Researcher: The target is a Roadblock/LAMTOR2 domain-containing protein from a Deltaproteobacteria bacterium, and the chain here may be only one domain of it.
Target sequence: MTFREILERIVLQTPGALAGAVMAADGIPIDELEREEGSVDLTAVAVEFQRVLDQARKVAGALYGPSGGGLEELILITSVHQLYFRQIDDEFFVTIALKTTGSLGKARYLVRSLLQELRDAL
The binder is a nanobody of 116 residues, numbered sequentially along the chain.
Starting binder sequence: EVQLVESGGGQVETGGSLRLSCQASGSTFRIKVYAWFRQRPGKEREFVATILVKYGTTTYGSSVKGRFTISRDNAKSTVYLQMNSLKPEDTAVYYCYALIRGSHSWGQGTQVTVSS

Co-folded model of the target and the binder:
């Protein structure tokens, strides 16, 4: 499956999902899908989001020491949006944006169930 | 072990066009993603466009979407950025970027100046 096909499955089957993106290191967007044009521009926020992830990775490292595991998932909930992050491999991750009323649990489930397909699409 | 060299920068009037080129050399078969970034005066480096090697999927920054086009010549390991309808705000040093598994490379940059 392509990244686009995987994103379509996740975003279109998740109630309240607005957008999804596959991103690489340094905040580089690889592919993205908006359920409605102009609803959420994940590319526009990618640099700031990458900075948040970098700090979260530092926290994860501090908790586990030099042999600890890396950051696997992060959930950011604001008054307007929910953002779900999932690491695919060392260089790539997927992000799903949802309305505050969106089904975060469904988004997380679909991403986890398609994780191997995401890795194979690299 | 991937080197990137940009070319095609220069001066152009508002509304004009330029085409940037990025020649990749070395282990180019390992490249997964090519991208263009730019750094405007006094600003941090910002994303412009990407192309995924495997599927040719392209993505653009919101400020350039519809005006800029990234493309690739597989046979020559060359990536292009066609810049149309240029504005003074597009004045920047433009950088080519290549992502490979576990590493990345930046070019040295090429200056683009858009005059009123």
């Amino acid at each position: 499956m392509t990244f686009r096909e995987i994103l379509e499955r996740i975003v279109l089957q998740t109630p309240g999902a607005l957008a999804g993106a596959v991103m690489a290191a340094d905040g580089i967007p690889i592919d993205e899908l908006e359920r409605e044009e102009g609803s959420v521009d994940l590319t526009a926020v990618a640099v700031e989001f990458q900075r948040v992830l970098d700090q979260a990775r530092k926290v994860a490292g501090a908790l586990y020491g030099p042999s600890g595991g890396g950051l696997e998932e992060l959930i950011l909930i604001t008054s307007v949006h929910q953002l779900y992050f999932r690491q695919i491999d060392d260089e790539f991750f997927v992000t799903i944006a949802l309305k505050t009323t969106g089904s975060l649990g469904k988004a997380r489930y679909l991403v986890r169930s398609l994780l191997q397909e995401l890795r194979d699409a690299l | 072990e991937v080197q990137l060299v940009e070319s095609g920068g220069g001066q152009v009037e508002t509304g004009g066009s330029l085409r940037l080129s990025c020649q990749a050399s070395g282990s180019t078969f390992r490249i997964k993603v090519y991208a263009w970034f730019r750094q405007r005066p006094g600003k941090e480096r910002e994303f412009v466009a990407t192309i995924l090697v495997k599927y040719g999927t392209t993505t653009y920054g919101s400020s350039v979407k519809g005006r800029f086009t990234i493309s690739r010549d597989n046979a020559k390991s060359t990536v292009y950025l066609q810049m149309n309808s240029l504005k003074p705000e597009d004045t920047a040093v433009y950088y080519c970027y290549a992502l490979i598994r576990g590493s990345h490379s930046w070019g040295q940059g090429t200056q683009v100046t858009v005059s009123s």
What does the site look like?

Modeller: It centres on target strand residues A24, A25, I28, P29, I30, D31, E32, D89 and F92. Loop residues D26, D41, D90, E91 and L122 lie around them, and helices supply F3, T43, E48, R51, D120 and A121. So a greasy patch, chiefly I28, P29, I30 and F92, has acidic residues close by. All structures and binding outcomes discussed here are computed; nothing has been measured.

Researcher: How does the starting binder sit on that patch?

Modeller: In the model, CDR1 residue V33 packs against the target's I30 and F92. In CDR2, L52 covers F3 and I30, while T50 and T59 touch I28 and P29 and hydrogen-bond to the target's backbone. In CDR3, L99 meets F92, Y97 reaches D26 and I28, and G102 hydrogen-bonds to E91 through its own backbone. Framework residues F37 and F47 add contacts with I28 and P29. This is the first parent sequence.

Researcher: Trial 1 makes the replacement R101I in CDR3. Beneficial, detrimental or neutral?

Modeller: Neutral, by prediction, so the parent sequence stays. R101 only grazes the target's E91, and I101 does the same. Losing a positive charge beside an acidic residue might be expected to hurt, but the contact is probably too slight here for that to matter.

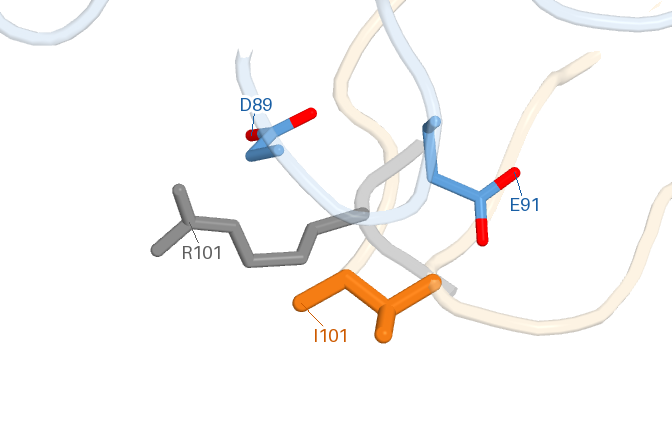
Close-up of R101I on the binder, with the old side chain gray, the new one orange and target residues D89 and E91 blue. These views use one predicted model apiece and draw its polar contacts as dashes; the discussion ignores those that don't recur across predictions.

Researcher: Trial 2 is T50Y, in CDR2. Does it improve binding to the target?

Modeller: No, the predicted binding is worse, and the parent sequence stays. T50 is a small residue that packs on the target's I28 and hydrogen-bonds to the backbone of P29. With Y50 the model can't place the binder reliably, so there are no new contacts to read. The likely problem is size: tyrosine is far bulkier than threonine.

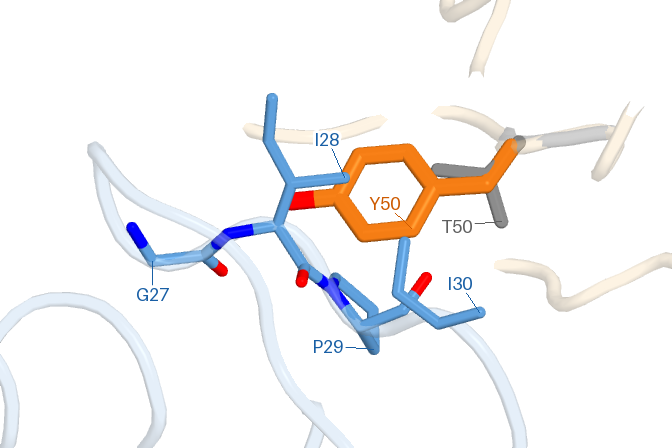
Close-up of T50Y, laid onto the earlier design's pose, beside target residues G27, I28, P29 and I30.

Researcher: Trial 3 combines V33A in CDR1 with T57S in CDR2. Does this variant still hold onto the target as well as before?

Modeller: No, it is predicted to hold on less well, and neither replacement is kept. V33 packs on the target's I30 and F92, whereas T57 makes only light contact with I30 and D31. The variant's pose is too uncertain to show what replaces those contacts. Alanine offers less greasy surface than valine, which may contribute, but the pair can't be separated.

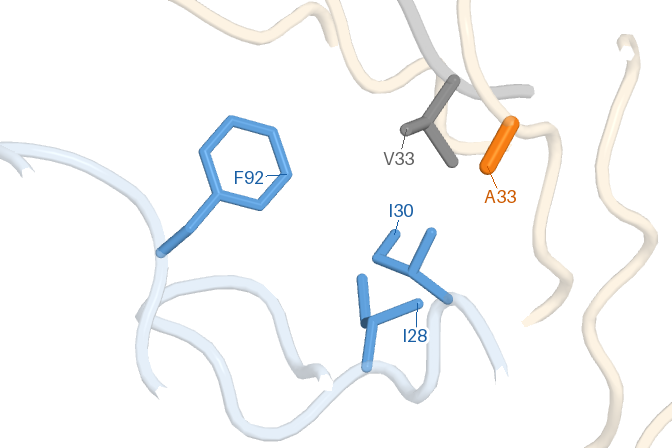
Close-up of V33A on the binder, with target residues I28, I30 and F92.

Researcher: Trial 4 pairs V33A with K54Y, which is in CDR2. Does that leave the binder better or worse than the parent sequence?

Modeller: Worse, according to the prediction, so the parent sequence is unchanged. V33 is again the residue on I30 and F92, and K54 brushes the target's D120, A121 and L122. No dependable pose comes out for the variant. K54Y removes a positive charge near D120 while V33A trims greasy surface; either could be costly, and this trial doesn't say which.

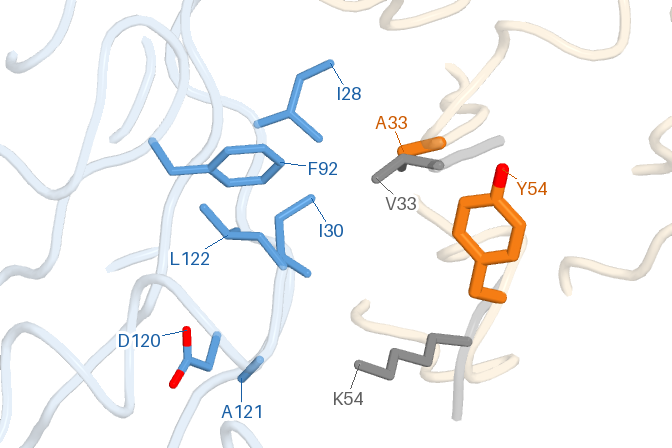
Close-up of V33A and K54Y on the binder, with target residues I28, I30, F92, D120, A121 and L122.

Researcher: Trial 5 goes the other way in size at the same CDR1 position, with V33F. Which label fits?

Modeller: Neutral, as modelled, and V33 stays in the parent sequence. F33 keeps the contacts with the target's I30 and F92 and adds A24 and I28, and the binder's F47 also reaches I28. Against that, T50 loses its packing on I28 and Y97 loses its hydrogen bond to D26. The gains and losses may roughly cancel.

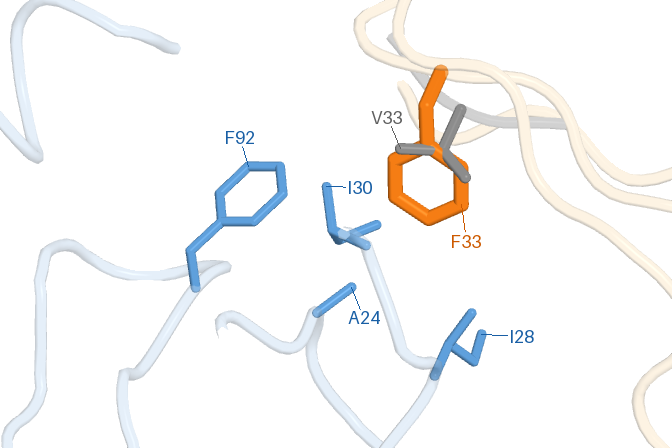
Close-up of V33F on the binder, with target residues A24, I28, I30 and F92.

Researcher: Trial 6 is V33W, larger still. Does it improve binding?

Modeller: No, the computed result is worse, and the parent sequence stays. The model finds no pose it can stand behind, so the fate of V33's contacts with I30 and F92 is unknown. Since phenylalanine is tolerated here, aromaticity itself is unlikely to be the trouble; tryptophan's extra bulk is the more plausible cause.

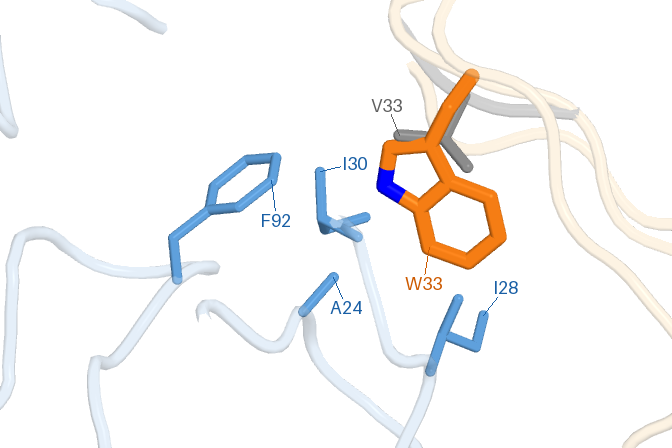
Close-up of V33W, laid onto the earlier design's pose, beside target residues A24, I28, I30 and F92.

Researcher: Trial 7 tests K54L in CDR2 on its own. Does the variant hold onto the target as well as before?

Modeller: No, it is expected to hold on less well, so K54 stays. In the parent sequence this lysine lies lightly against the target's D120, A121 and L122. The variant gives no reliable pose. Leucine can pack on greasy neighbours but has no charge to offer D120, which may be why it fares worse.

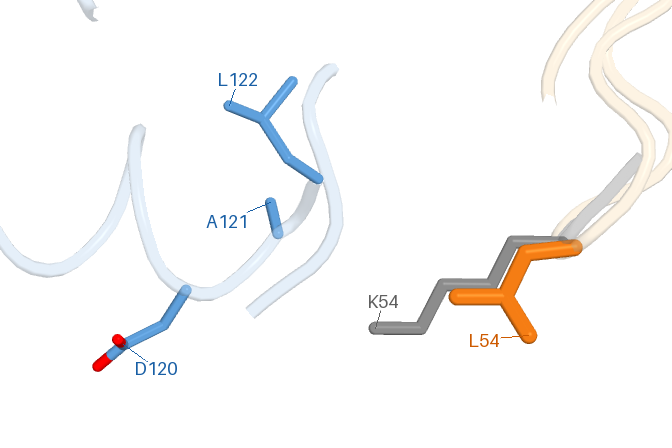
Close-up of K54L, laid onto the earlier design's pose, beside target residues D120, A121 and L122.

Researcher: Trial 8 is L52F, also in CDR2. Better or worse than the parent sequence?

Modeller: Better, by prediction, and F52 is carried forward in a new parent sequence. L52 packs on the target's F3 and I30. F52 keeps both and extends to F92 and L122. The larger aromatic ring probably covers more of the greasy surface.

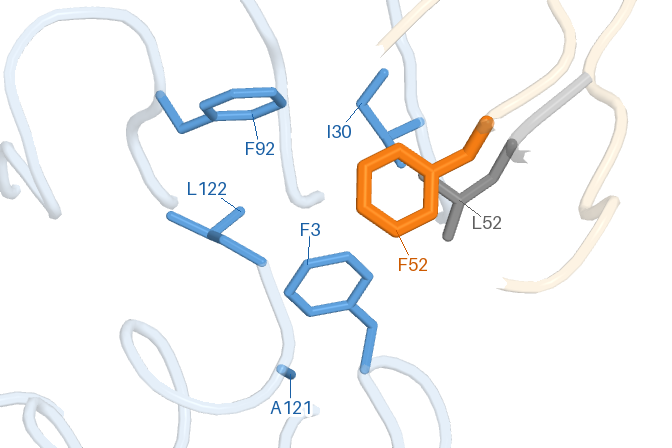
Close-up of L52F on the binder, with target residues F3, I30, F92, A121 and L122.

Researcher: Trial 9 replaces that phenylalanine with a small greasy residue, F52V. Beneficial, detrimental or neutral?

Modeller: Detrimental, and by a large margin in the prediction; F52 stays. F52 touches F3, I30, F92 and L122 on the target, and no trustworthy pose shows what V52 does instead. Valine is greasy too, so the likely shortfall is size: it is too short to span the same surface.

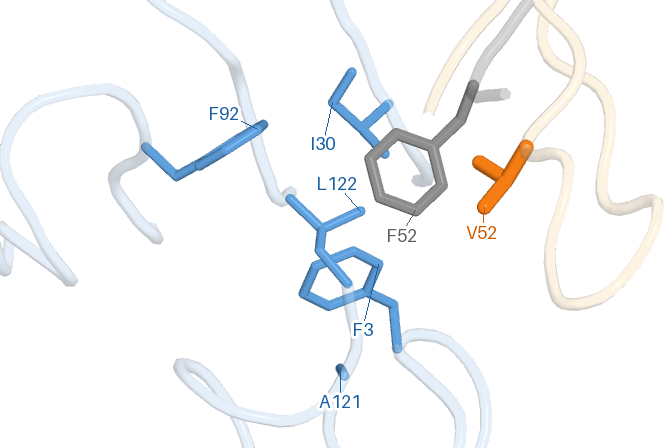
Close-up of F52V on the binder, with target residues F3, I30, F92, A121 and L122.

Researcher: Trial 10 combines K54R in CDR2 with L99Q in CDR3. Does the pair improve binding?

Modeller: No, predicted binding gets worse, and neither is kept. In this parent sequence, K54's side chain hydrogen-bonds to the target's backbone at D120 and L122. R54 keeps both bonds and adds one at A121. L99 packs on E91 and F92, but Q99 only skims A24, A25 and E91. The polar glutamine giving up contact with F92 is the likelier weakness, though the pair isn't separated.

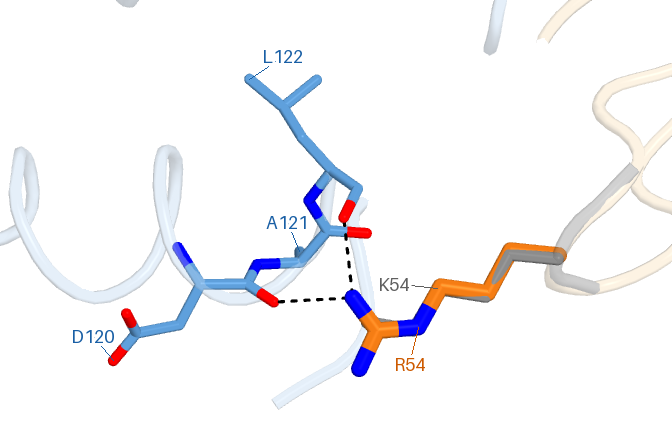
Close-up of K54R on the binder, with target residues D120, A121 and L122.

Researcher: Trial 11 makes two CDR2 replacements, F52M and K54L. Does this variant hold on as well as before?

Modeller: No, less well in the prediction, so F52 and K54 both stay. M52 touches the same four target residues as F52: F3, I30, F92 and L122. L54, however, loses the hydrogen bonds to the backbone of D120 and L122 and merely grazes L122. Elsewhere, Y97 packs on D26 and H104 hydrogen-bonds to it, while T57 leaves D31 and L99 leaves F92. Leucine's inability to hydrogen-bond through its side chain is a reasonable suspect, but methionine isn't cleared.

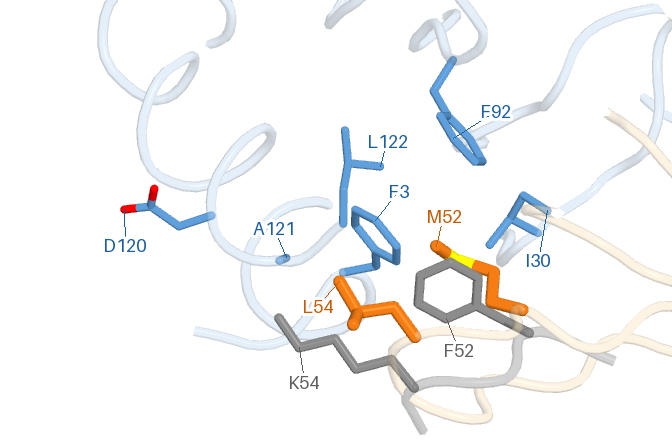
Close-up of F52M and K54L on the binder, with target residues F3, I30, F92, D120, A121 and L122.

Researcher: Trial 12 joins K32Y in CDR1 with T50I in CDR2. Is the binder left better or worse?

Modeller: Much worse, as computed, and the parent sequence stands. K32 packs on the target's F92, and T50 packs on I28 while hydrogen-bonding to the backbone of P29. The variant's pose can't be trusted, so the new contacts are unknown. Both replacements discard polar character, K32Y a charge and T50I a hydroxyl, but their shares of the loss can't be divided.

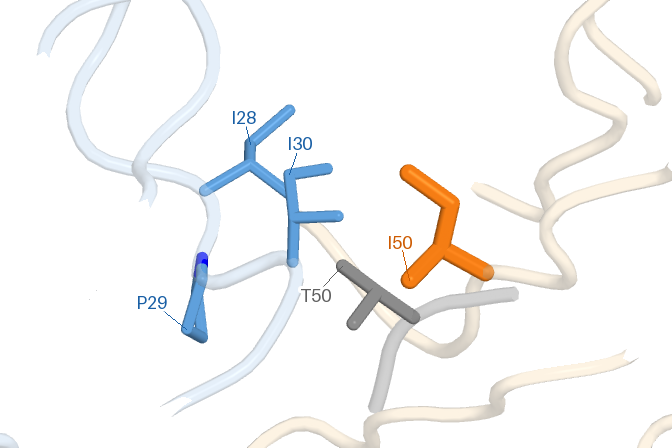
Close-up of T50I on the binder, with target residues I28, P29 and I30.

Researcher: Trial 13 pairs F52Y in CDR2 with L99F in CDR3. Which label applies?

Modeller: Neutral, in the model's estimate, so neither is carried forward. Y52 keeps F3, I30 and L122 but loses F92. F99 keeps E91 and F92 and adds A24 and A25. Binder residue K65 gains a salt bridge with the target's E32 and R101 packs on F92, while K32 and V33 both lose F92. Both new side chains are aromatic, and the contacts gained and lost may balance.

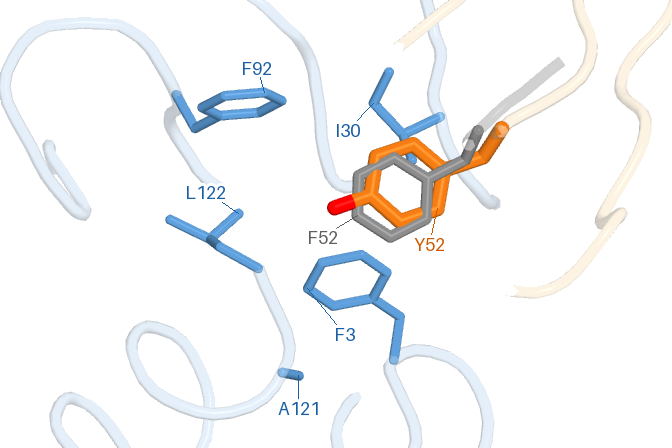
Close-up of F52Y on the binder, with target residues F3, I30, F92, A121 and L122.

Researcher: Trial 14 is T59N, near the end of CDR2. Does it improve binding?

Modeller: Yes, by prediction, and N59 joins F52 in the new parent sequence. T59 packs on P29 and hydrogen-bonds to the backbone of I30; N59 still packs on P29 but hydrogen-bonds to that residue's backbone instead. V33 now also packs on I28, K54 on L122 and Y97 on D26, although T50 loses its hydrogen bond to P29. Asparagine's polar side chain suits this role, but one bond merely replaces another, so the gain may owe more to the neighbouring contacts.

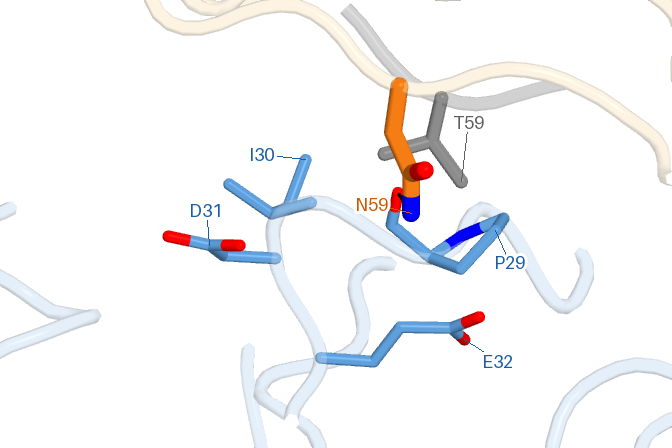
Close-up of T59N on the binder, with target residues P29, I30, D31 and E32.

Researcher: Trial 15 puts a positive charge in CDR3 with L99R. Does the variant hold on as well as before?

Modeller: No, far less well in the prediction, and L99 stays. L99 packs on the target's F92. R99 instead forms salt bridges with D26 and E91, and R101 gains one with D89. Yet V33 loses I28, K54 loses L122 and N59 loses its bond to the backbone of P29. The new charge pairs apparently don't repay the lost greasy packing.

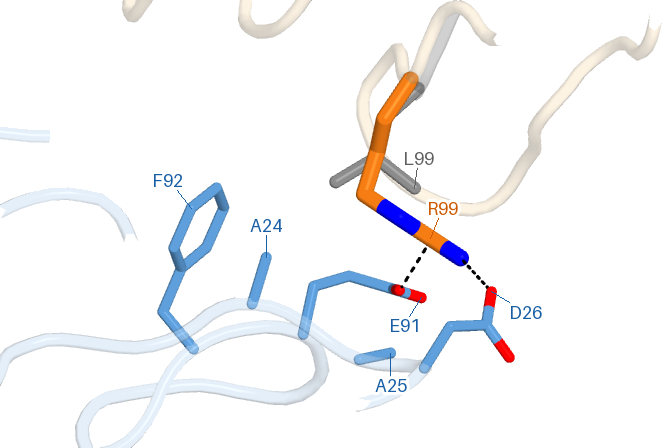
Close-up of L99R on the binder, with target residues A24, A25, D26, E91 and F92.

Researcher: Trial 16 combines Y55N in CDR2 with R101K in CDR3. Better or worse than the parent sequence?

Modeller: Better, as predicted, and both replacements are carried forward. Y55 packs on the target's A121, whereas N55 hardly meets F3. R101 lightly touches D90 and E91, while K101 packs on E91, and K32 gains a salt bridge with E91. Lysine suits an acidic neighbour, but so does arginine, so charge alone doesn't explain the gain. Nor can it be assigned to either replacement.

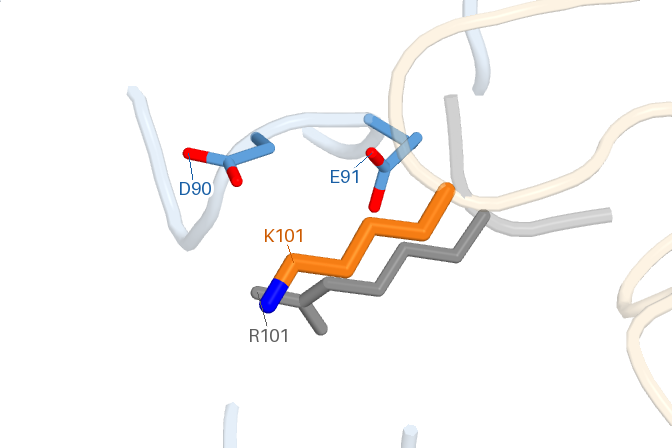
Close-up of R101K on the binder, with target residues D90 and E91.

Researcher: That is the last trial. Which sequence is the best overall?

Modeller: The one from trial 16, carrying L52F, Y55N, T59N and R101K. It is predicted to bind far better than the starting sequence, with a confidently modelled interface.
Final binder sequence: EVQLVESGGGQVETGGSLRLSCQASGSTFRIKVYAWFRQRPGKEREFVATIFVKNGTTNYGSSVKGRFTISRDNAKSTVYLQMNSLKPEDTAVYYCYALIKGSHSWGQGTQVTVSS

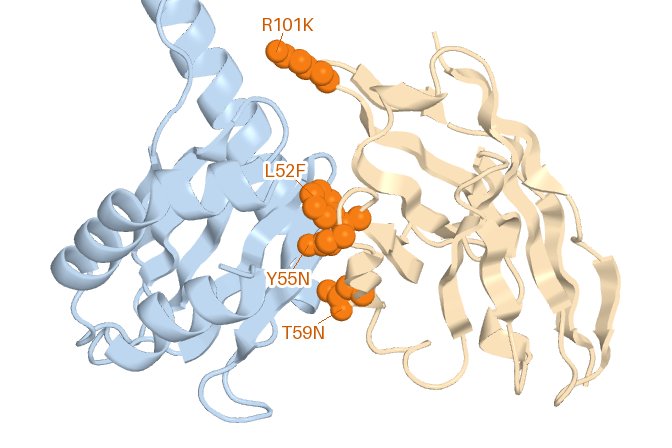
The whole final complex, with the target pale blue, the binder pale orange and the side chains that differ from the start shown as orange spheres.

Researcher: So what does this target want from a binder?

Modeller: The predictions favor a greasy centre with polar and positive residues around it. Position 52 carries much of it: phenylalanine spans F3, I30, F92 and L122, leucine does less well and valine fails badly. Tyrosine there comes out level only alongside L99F. Position 33 wants a mid-sized greasy side chain: valine and phenylalanine score alike, tryptophan does worse, and alanine appears only in losing pairs.

At position 99, keep leucine against E91 and F92. Arginine is strongly disfavored despite its salt bridges, and glutamine loses in a pair. At position 50, threonine is the safe choice: tyrosine is disfavored, and isoleucine is tested only beside K32Y.

Around that centre, lysine at 54 suits the backbone of D120 and L122, and leucine is a poor substitute. Asparagine at 59 is favored, and in the final model it hydrogen-bonds to both the backbone of P29 and E32. Lysines at 32 and 101 sit well by E91, though the evidence for each comes from paired replacements. Avoid oversized side chains at 33 and 50, a short one at 52, and charge at 99.